The target is a YrhA family protein from an unclassified Brenneria.

Target sequence: MTEIEAVVIMINRLADQLDYQKNPGYLGLLPYYDFGRKIAIDQPHFWREYGAFVRLTDGFAIDGTRIFGIESDEESSEYNRLKDNNDWLTLVPDLYDERMDGLIVIGEDGTDTFVYDTVSQRFEHA

Starting nanobody, numbered sequentially along the chain: QVQLVETGGGLVQPGGSLRLSCTASGFISNVPLVTWYRQAPGKQRELVAVIVRPFNFTNYTDSVRGRFTISRDNTKNMVYLQMNSLKPEDTAVYYCNVYKNESWGQGTQVTVSS

All structures and binding outcomes here are computational predictions, and none has been tested in an experiment.

## Variant 1: Y99->L

The change Y99->L sharply reduced predicted binding. In the parent, this CDR3 tyrosine lay against the target's Y79, W88 and L91 and hydrogen-bonded to its D84 and D87. Leucine is greasy but has neither a broad ring nor a hydroxyl, so it probably could not serve such a mixed aromatic and acidic site. The variant could not be placed reliably on the target.

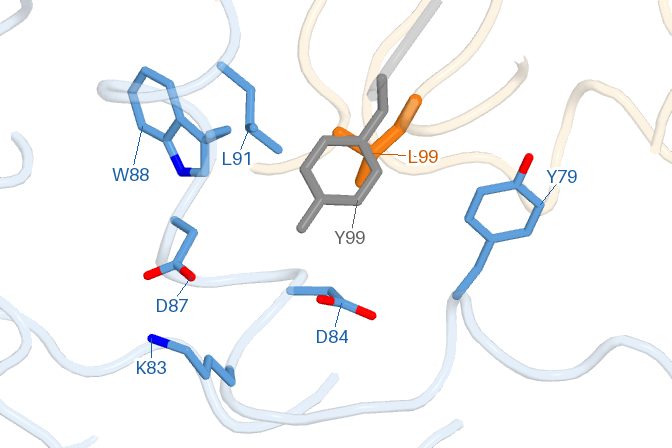
Y99->L, with the old side chain in gray, the new one in orange, and target residues including Y79, D84, D87 and W88 in blue. Here and below, any dashes link polar atoms that lie close in one sampled model; the text goes by what most predictions agree on, which may be fewer bonds.

## Variant 2: P32->V/N59->Q

With P32->V/N59->Q, computed binding fell steeply. The CDR1 proline had rested on the target's Y79 and D84, while N59 in CDR2 had hydrogen-bonded to the backbone of target L95. Valine loosens a loop that proline restrains, and glutamine moves the amide farther out. Either could have done the damage, and no dependable model of the complex emerged.

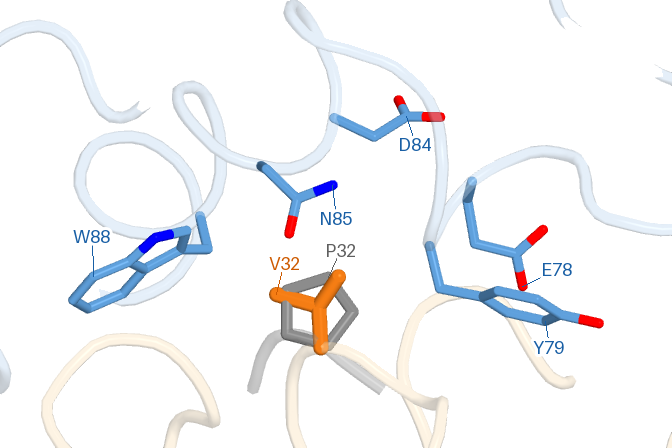
P32->V beside target residues Y79, D84, N85 and W88.

## Variant 3: F57->L/K100->G

The predicted effect of F57->L/K100->G was strongly negative. In the parent, F57 in CDR2 leaned on the target's D97 and R99, and K100 in CDR3 formed a salt bridge with target D87. The variant gave up an aromatic ring and a positive charge at once. Its binding mode was too uncertain to interpret, so the blame cannot be divided.

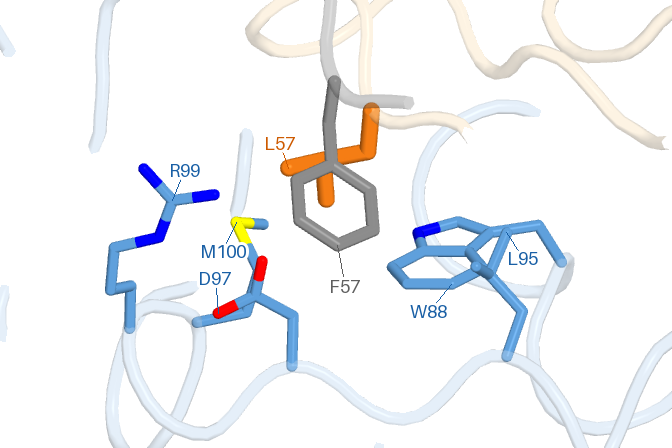
F57->L near target residues D97, R99 and M100.

## Variant 4: F55->Y

F55->Y left predicted binding essentially unchanged. This CDR2 ring sat on a largely nonpolar patch formed by the target's M100, V105, T113 and V115. Tyrosine kept most of that contact but lost V105, and its hydroxyl found no hydrogen-bond partner. The patch seemed to accept either ring, and the parent was retained.

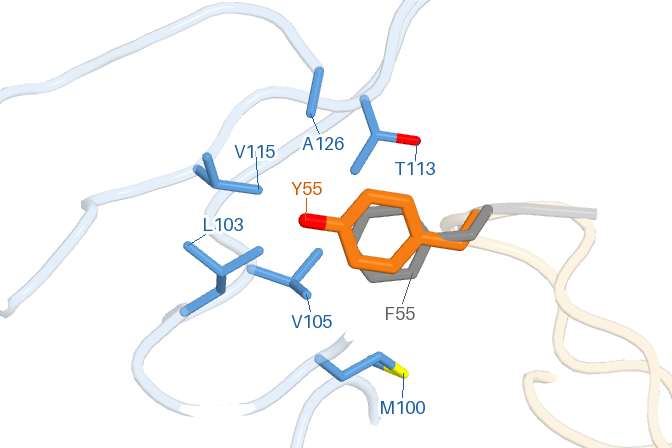
F55->Y among target residues M100, V105, T113 and V115.

## Variant 5: P54->A

The modelled interaction got stronger with P54->A. Alanine touched the target's V105 just as proline had, and the neighboring binder residue R53 gained contact with target F68. Removing the proline ring may have let CDR2 settle more comfortably while keeping a small nonpolar group at the surface. This variant became the parent.

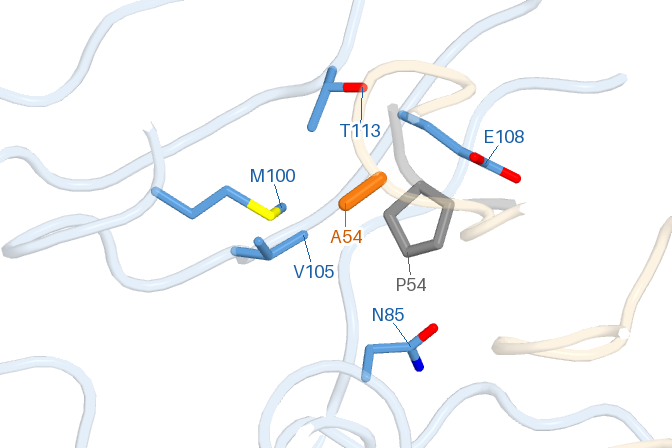
P54->A with target residues M100, V105 and E108.

## Variant 6: R53->Y

Computed binding went down with R53->Y. The CDR2 arginine had made a salt bridge with the target's E108, hydrogen-bonded to its N85 and the backbone of its Y79, and touched its F68. Tyrosine held on only to E108, through packing and a hydrogen bond. Arginine's reach and charge were apparently worth more than any repulsion from nearby target R66.

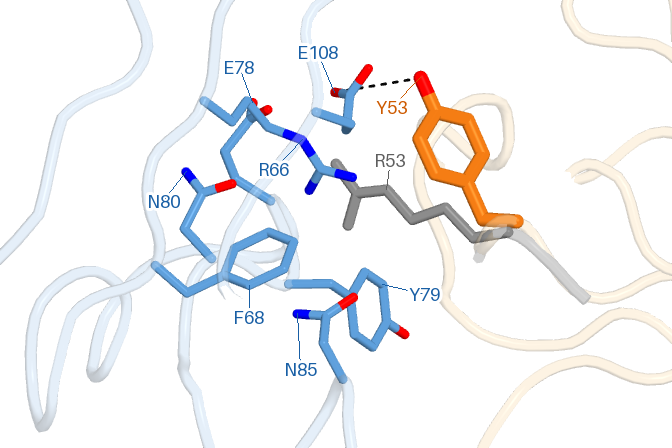
R53->Y with target residues R66, F68, Y79, N85 and E108.

## Variant 7: L33->Y/F57->E

L33->Y/F57->E made the modelled interaction much weaker. In CDR1, tyrosine met the same target residues as leucine had: W88, L91 and V92. Glutamate at binder position 57 formed a salt bridge with target R99, but lost the ring's contact with target M100 and sat near the like charge of target D97. Crowding at 33 and repulsion at 57 are both plausible causes.

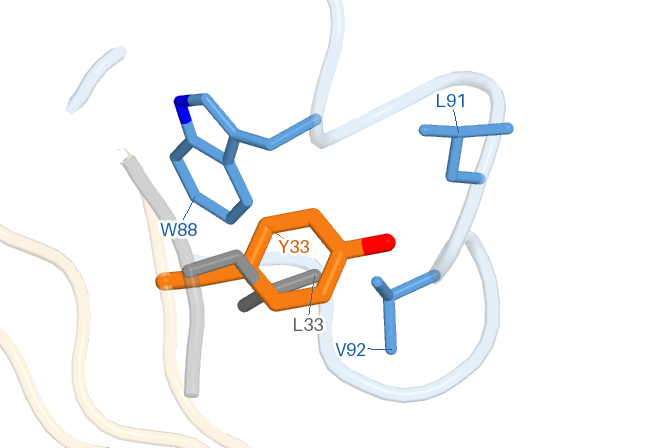
L33->Y against target residues W88, L91 and V92.

## Variant 8: P32->L

Predicted binding dropped a long way with P32->L. Leucine actually reached more of the target, adding N85 and W88 to proline's Y79 and D84. Next door, however, binder L33 lost the target's L91 and V92, and binder V50 also lost V92. Replacing the compact, rigid proline probably shifted the loop and spoiled better packing nearby.

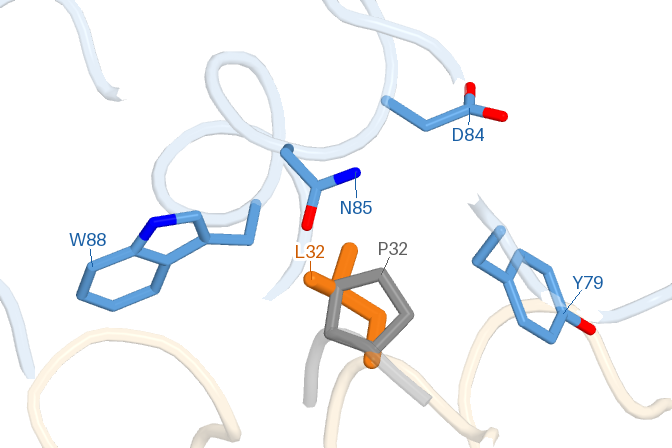
P32->L with target residues Y79, D84, N85 and W88.

## Variant 9: F57->R

F57->R had a negative predicted effect. Phenylalanine had been lying against the target's D97 and M100. Arginine paired with D97, but gave up M100 and came close to the positive charge of target R99. With opposite charges so near each other on the target, a charged side chain here seems to buy its salt bridge at the price of a repulsion.

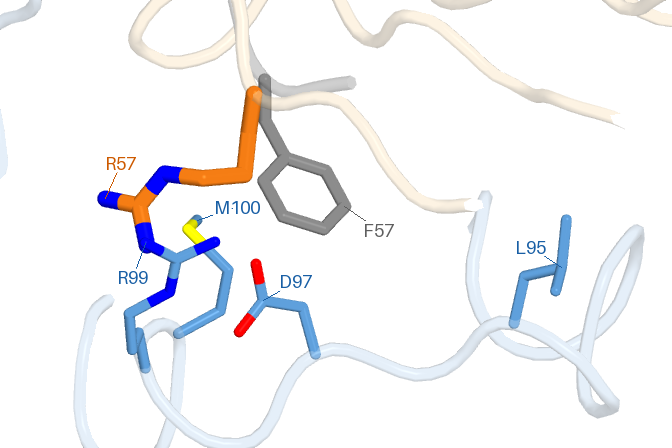
F57->R near target residues D97, R99 and M100.

## Variant 10: Y99->H/K100->A

Predicted binding was reduced by Y99->H/K100->A. Histidine preserved part of tyrosine's role, touching the target's Y79 and L91 and hydrogen-bonding to its D87 and the backbone of its D84, but it missed target W88. Alanine only grazed target L91 and could not replace lysine's salt bridge to D87. The smaller ring, the missing charge or both may have been responsible.

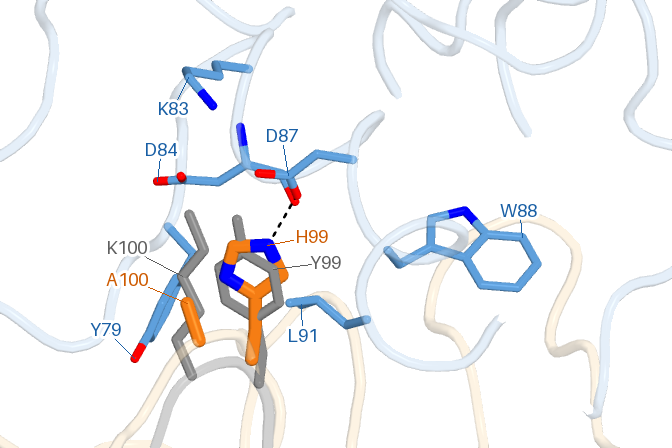
Y99->H/K100->A with target residues D84, D87, W88 and L91.

## Variant 11: N30->S

With N30->S, computed binding went up. In the parent, this CDR1 asparagine had only brushed the target's R66, E78 and Y79, whereas serine settled against E78. Farther away, binder F57 gained contact with target R99, and the backbone of binder T58 hydrogen-bonded to that same arginine. The gain may reflect a small adjustment across the interface. The change was carried forward.

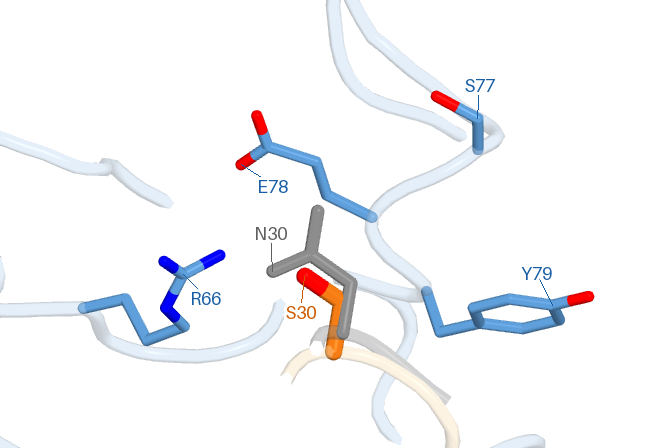
N30->S beside target residues R66, E78 and Y79.

## Variant 12: S30->R/Y99->E

The pair S30->R/Y99->E greatly weakened the modelled interaction. Arginine turned serine's simple contact with target E78 into a salt bridge. Glutamate, meanwhile, put a negative charge beside the target's D84 and D87, where tyrosine had made hydrogen bonds, and lost target W88. That repulsion is a likely culprit, although neither change was tested alone.

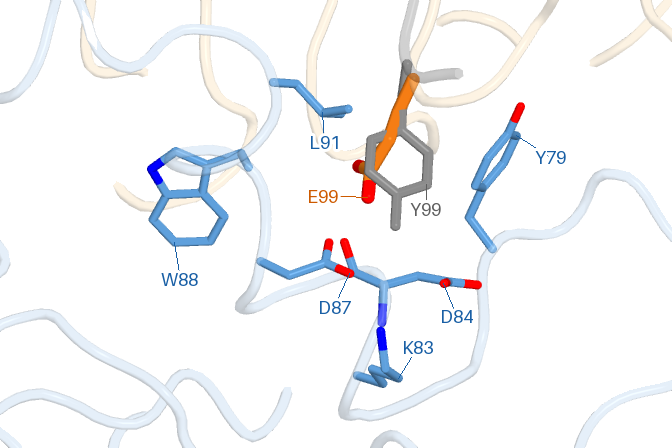
Y99->E with target residues Y79, D84, D87 and W88.

## Variant 13: V52->A

V52->A made no real difference to predicted binding. Alanine still touched the target's W88, as this CDR2 valine had, and binder P32 picked up contact with the same tryptophan. Valine's extra methyl groups apparently contributed little. The parent stayed as it was.

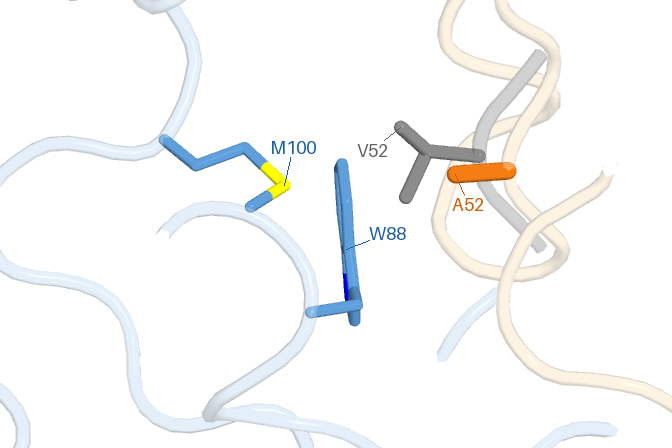
V52->A next to target residues W88 and M100.

## Variant 14: S30->N/V50->F

The predicted effect of S30->N/V50->F was positive. The restored asparagine hydrogen-bonded to target E78, which serine had merely touched. In CDR2, phenylalanine kept valine's contacts with the target's V92 and L95 and extended to its W88. A larger ring suits that nonpolar surface, though this variant alone could not separate the contributions. Both changes passed into the new parent.

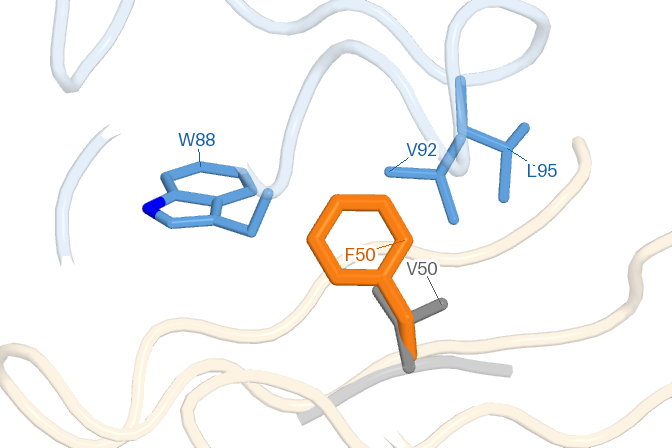
V50->F against target residues W88, V92 and L95.

## Variant 15: F57->I

Predicted binding held about level with F57->I. Phenylalanine now spanned the target's W88, D97, R99 and M100, and isoleucine kept only R99 and M100. Elsewhere, binder Y99 gained contact with W88, perhaps making up some of the difference. An aromatic ring did not appear essential at 57, but the change was not adopted.

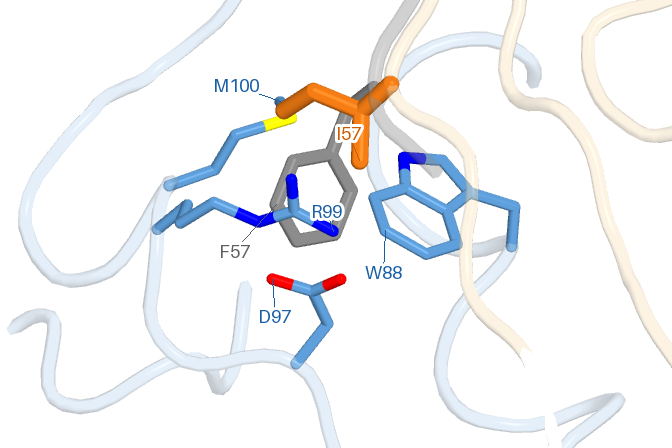
F57->I with target residues W88, D97, R99 and M100.

## Variant 16: V52->I/F57->I

V52->I/F57->I improved predicted binding. Isoleucine at 52 kept valine's contact with target W88 and also reached target M100, while isoleucine at 57 lay along the target's D97, R99 and M100. Since F57->I alone had been neutral in the same parent, the gain points to V52->I, possibly by filling room left by the departing ring. This variant became the parent.

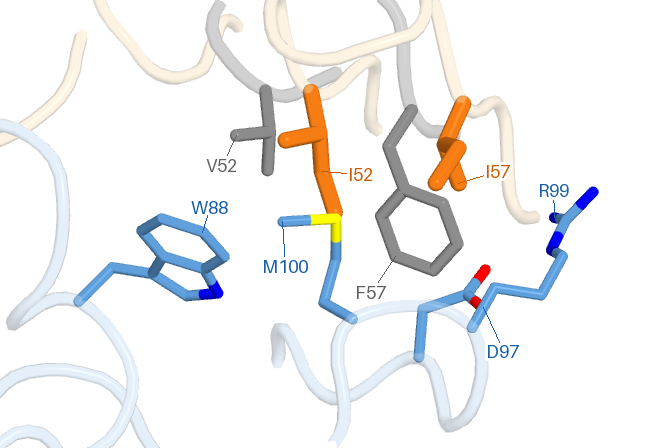
V52->I/F57->I with target residues W88, D97, R99 and M100.

## Variant 17: F50->V

Computed binding went down sharply on the reversion F50->V. Valine touched the target's V92 and L95, where phenylalanine in this parent touched only L95, so direct contacts do not explain the loss. Binder L33 and T35 both came away from L95, however, suggesting that the ring helped organize its neighbors. In this background, phenylalanine was clearly favored.

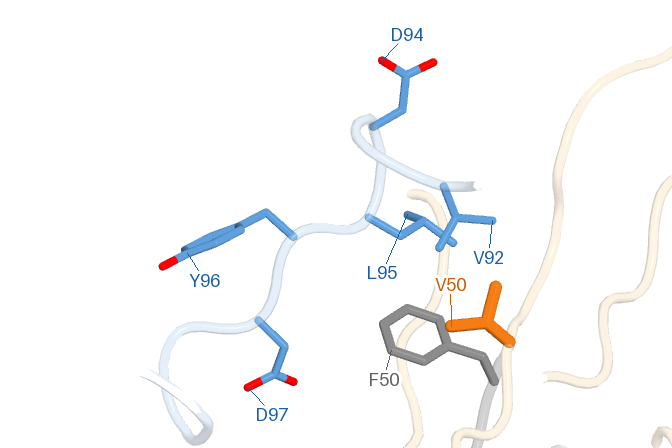
F50->V near target residues V92, D94 and L95.

## Variant 18: F55->E

With F55->E, the modelled interaction became far weaker, and no trustworthy bound arrangement was found. The parent's phenylalanine covered the target's L103, T113, V115 and A126, with a backbone hydrogen bond to T113. Glutamate would bring a charge onto this mostly nonpolar patch. Given that tyrosine had been tolerated earlier, the site seems to need a large, uncharged side chain.

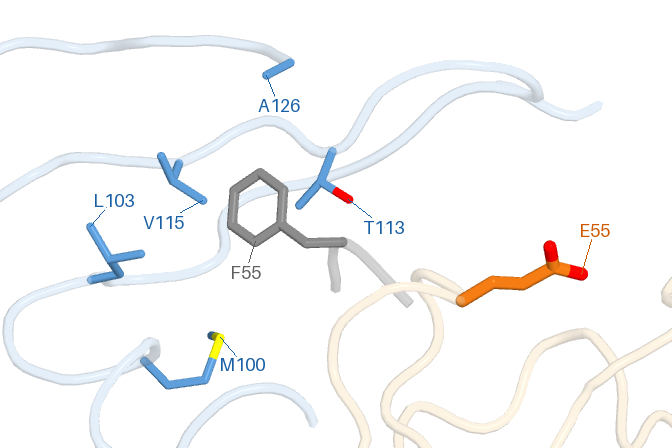
F55->E laid onto the parent's pose, with target residues L103, T113, V115 and A126.

## Variant 19: P32->K/Y99->I

P32->K/Y99->I brought a large fall in predicted binding. Lysine hydrogen-bonded to target N85 but lost proline's contact with target Y79. Isoleucine touched only target W88, giving up tyrosine's packing on the target's D87 and L91 and its hydrogen bonds to Y79, D87 and W88. Both positions had already proved sensitive to single changes, so either may have contributed.

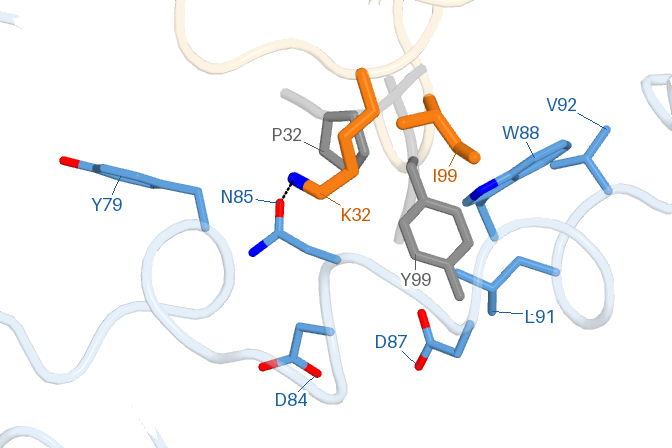
P32->K/Y99->I with target residues Y79, N85, D87, W88 and L91.

## The final design

The best design overall was variant 16, which differed from the start by V50->F/V52->I/P54->A/F57->I, all in CDR2. Position 30 had returned to asparagine. Its predicted binding was far stronger than that of the starting nanobody, and its interface was modelled with confidence.

Final sequence: QVQLVETGGGLVQPGGSLRLSCTASGFISNVPLVTWYRQAPGKQRELVAFIIRAFNITNYTDSVRGRFTISRDNTKNMVYLQMNSLKPEDTAVYYCNVYKNESWGQGTQVTVSS

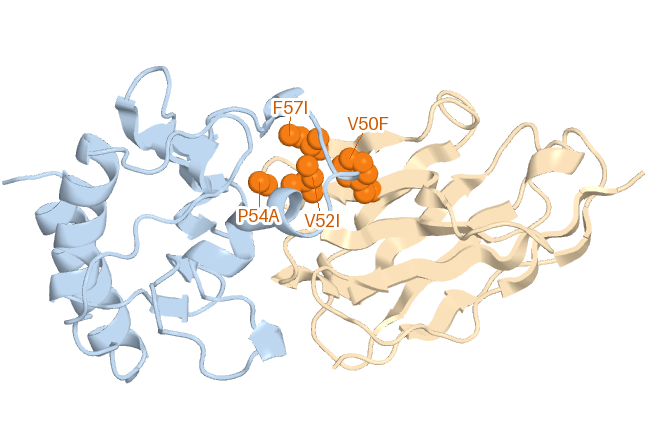
The whole final complex, with the target in pale blue, the binder in pale orange, and side chains that differ from the start as orange spheres.

## What this target wants

The predictions favor nonpolar CDR2 side chains over the target's W88, L95, M100 and the strand patch around V115. That means phenylalanine at binder position 50, isoleucine at 52, alanine rather than proline at 54, an aromatic ring at 55, and isoleucine or phenylalanine at 57.

Around that core, they favor R53 reaching target E108, and Y99 combining ring packing with hydrogen bonds along the helix that carries target D87 and W88. Binder K100 complements the target's D84 and D87, although it was never changed alone. In CDR1, the models prefer proline at 32 and accept a small polar residue, serine or asparagine, at 30.

The changes to avoid, on these predictions, are replacing P32 or Y99, removing the arginine at 53, shrinking F50, and putting glutamate at 55 or a charge at 57. A new salt bridge or extra contact often came with weaker computed binding when nearby packing was lost.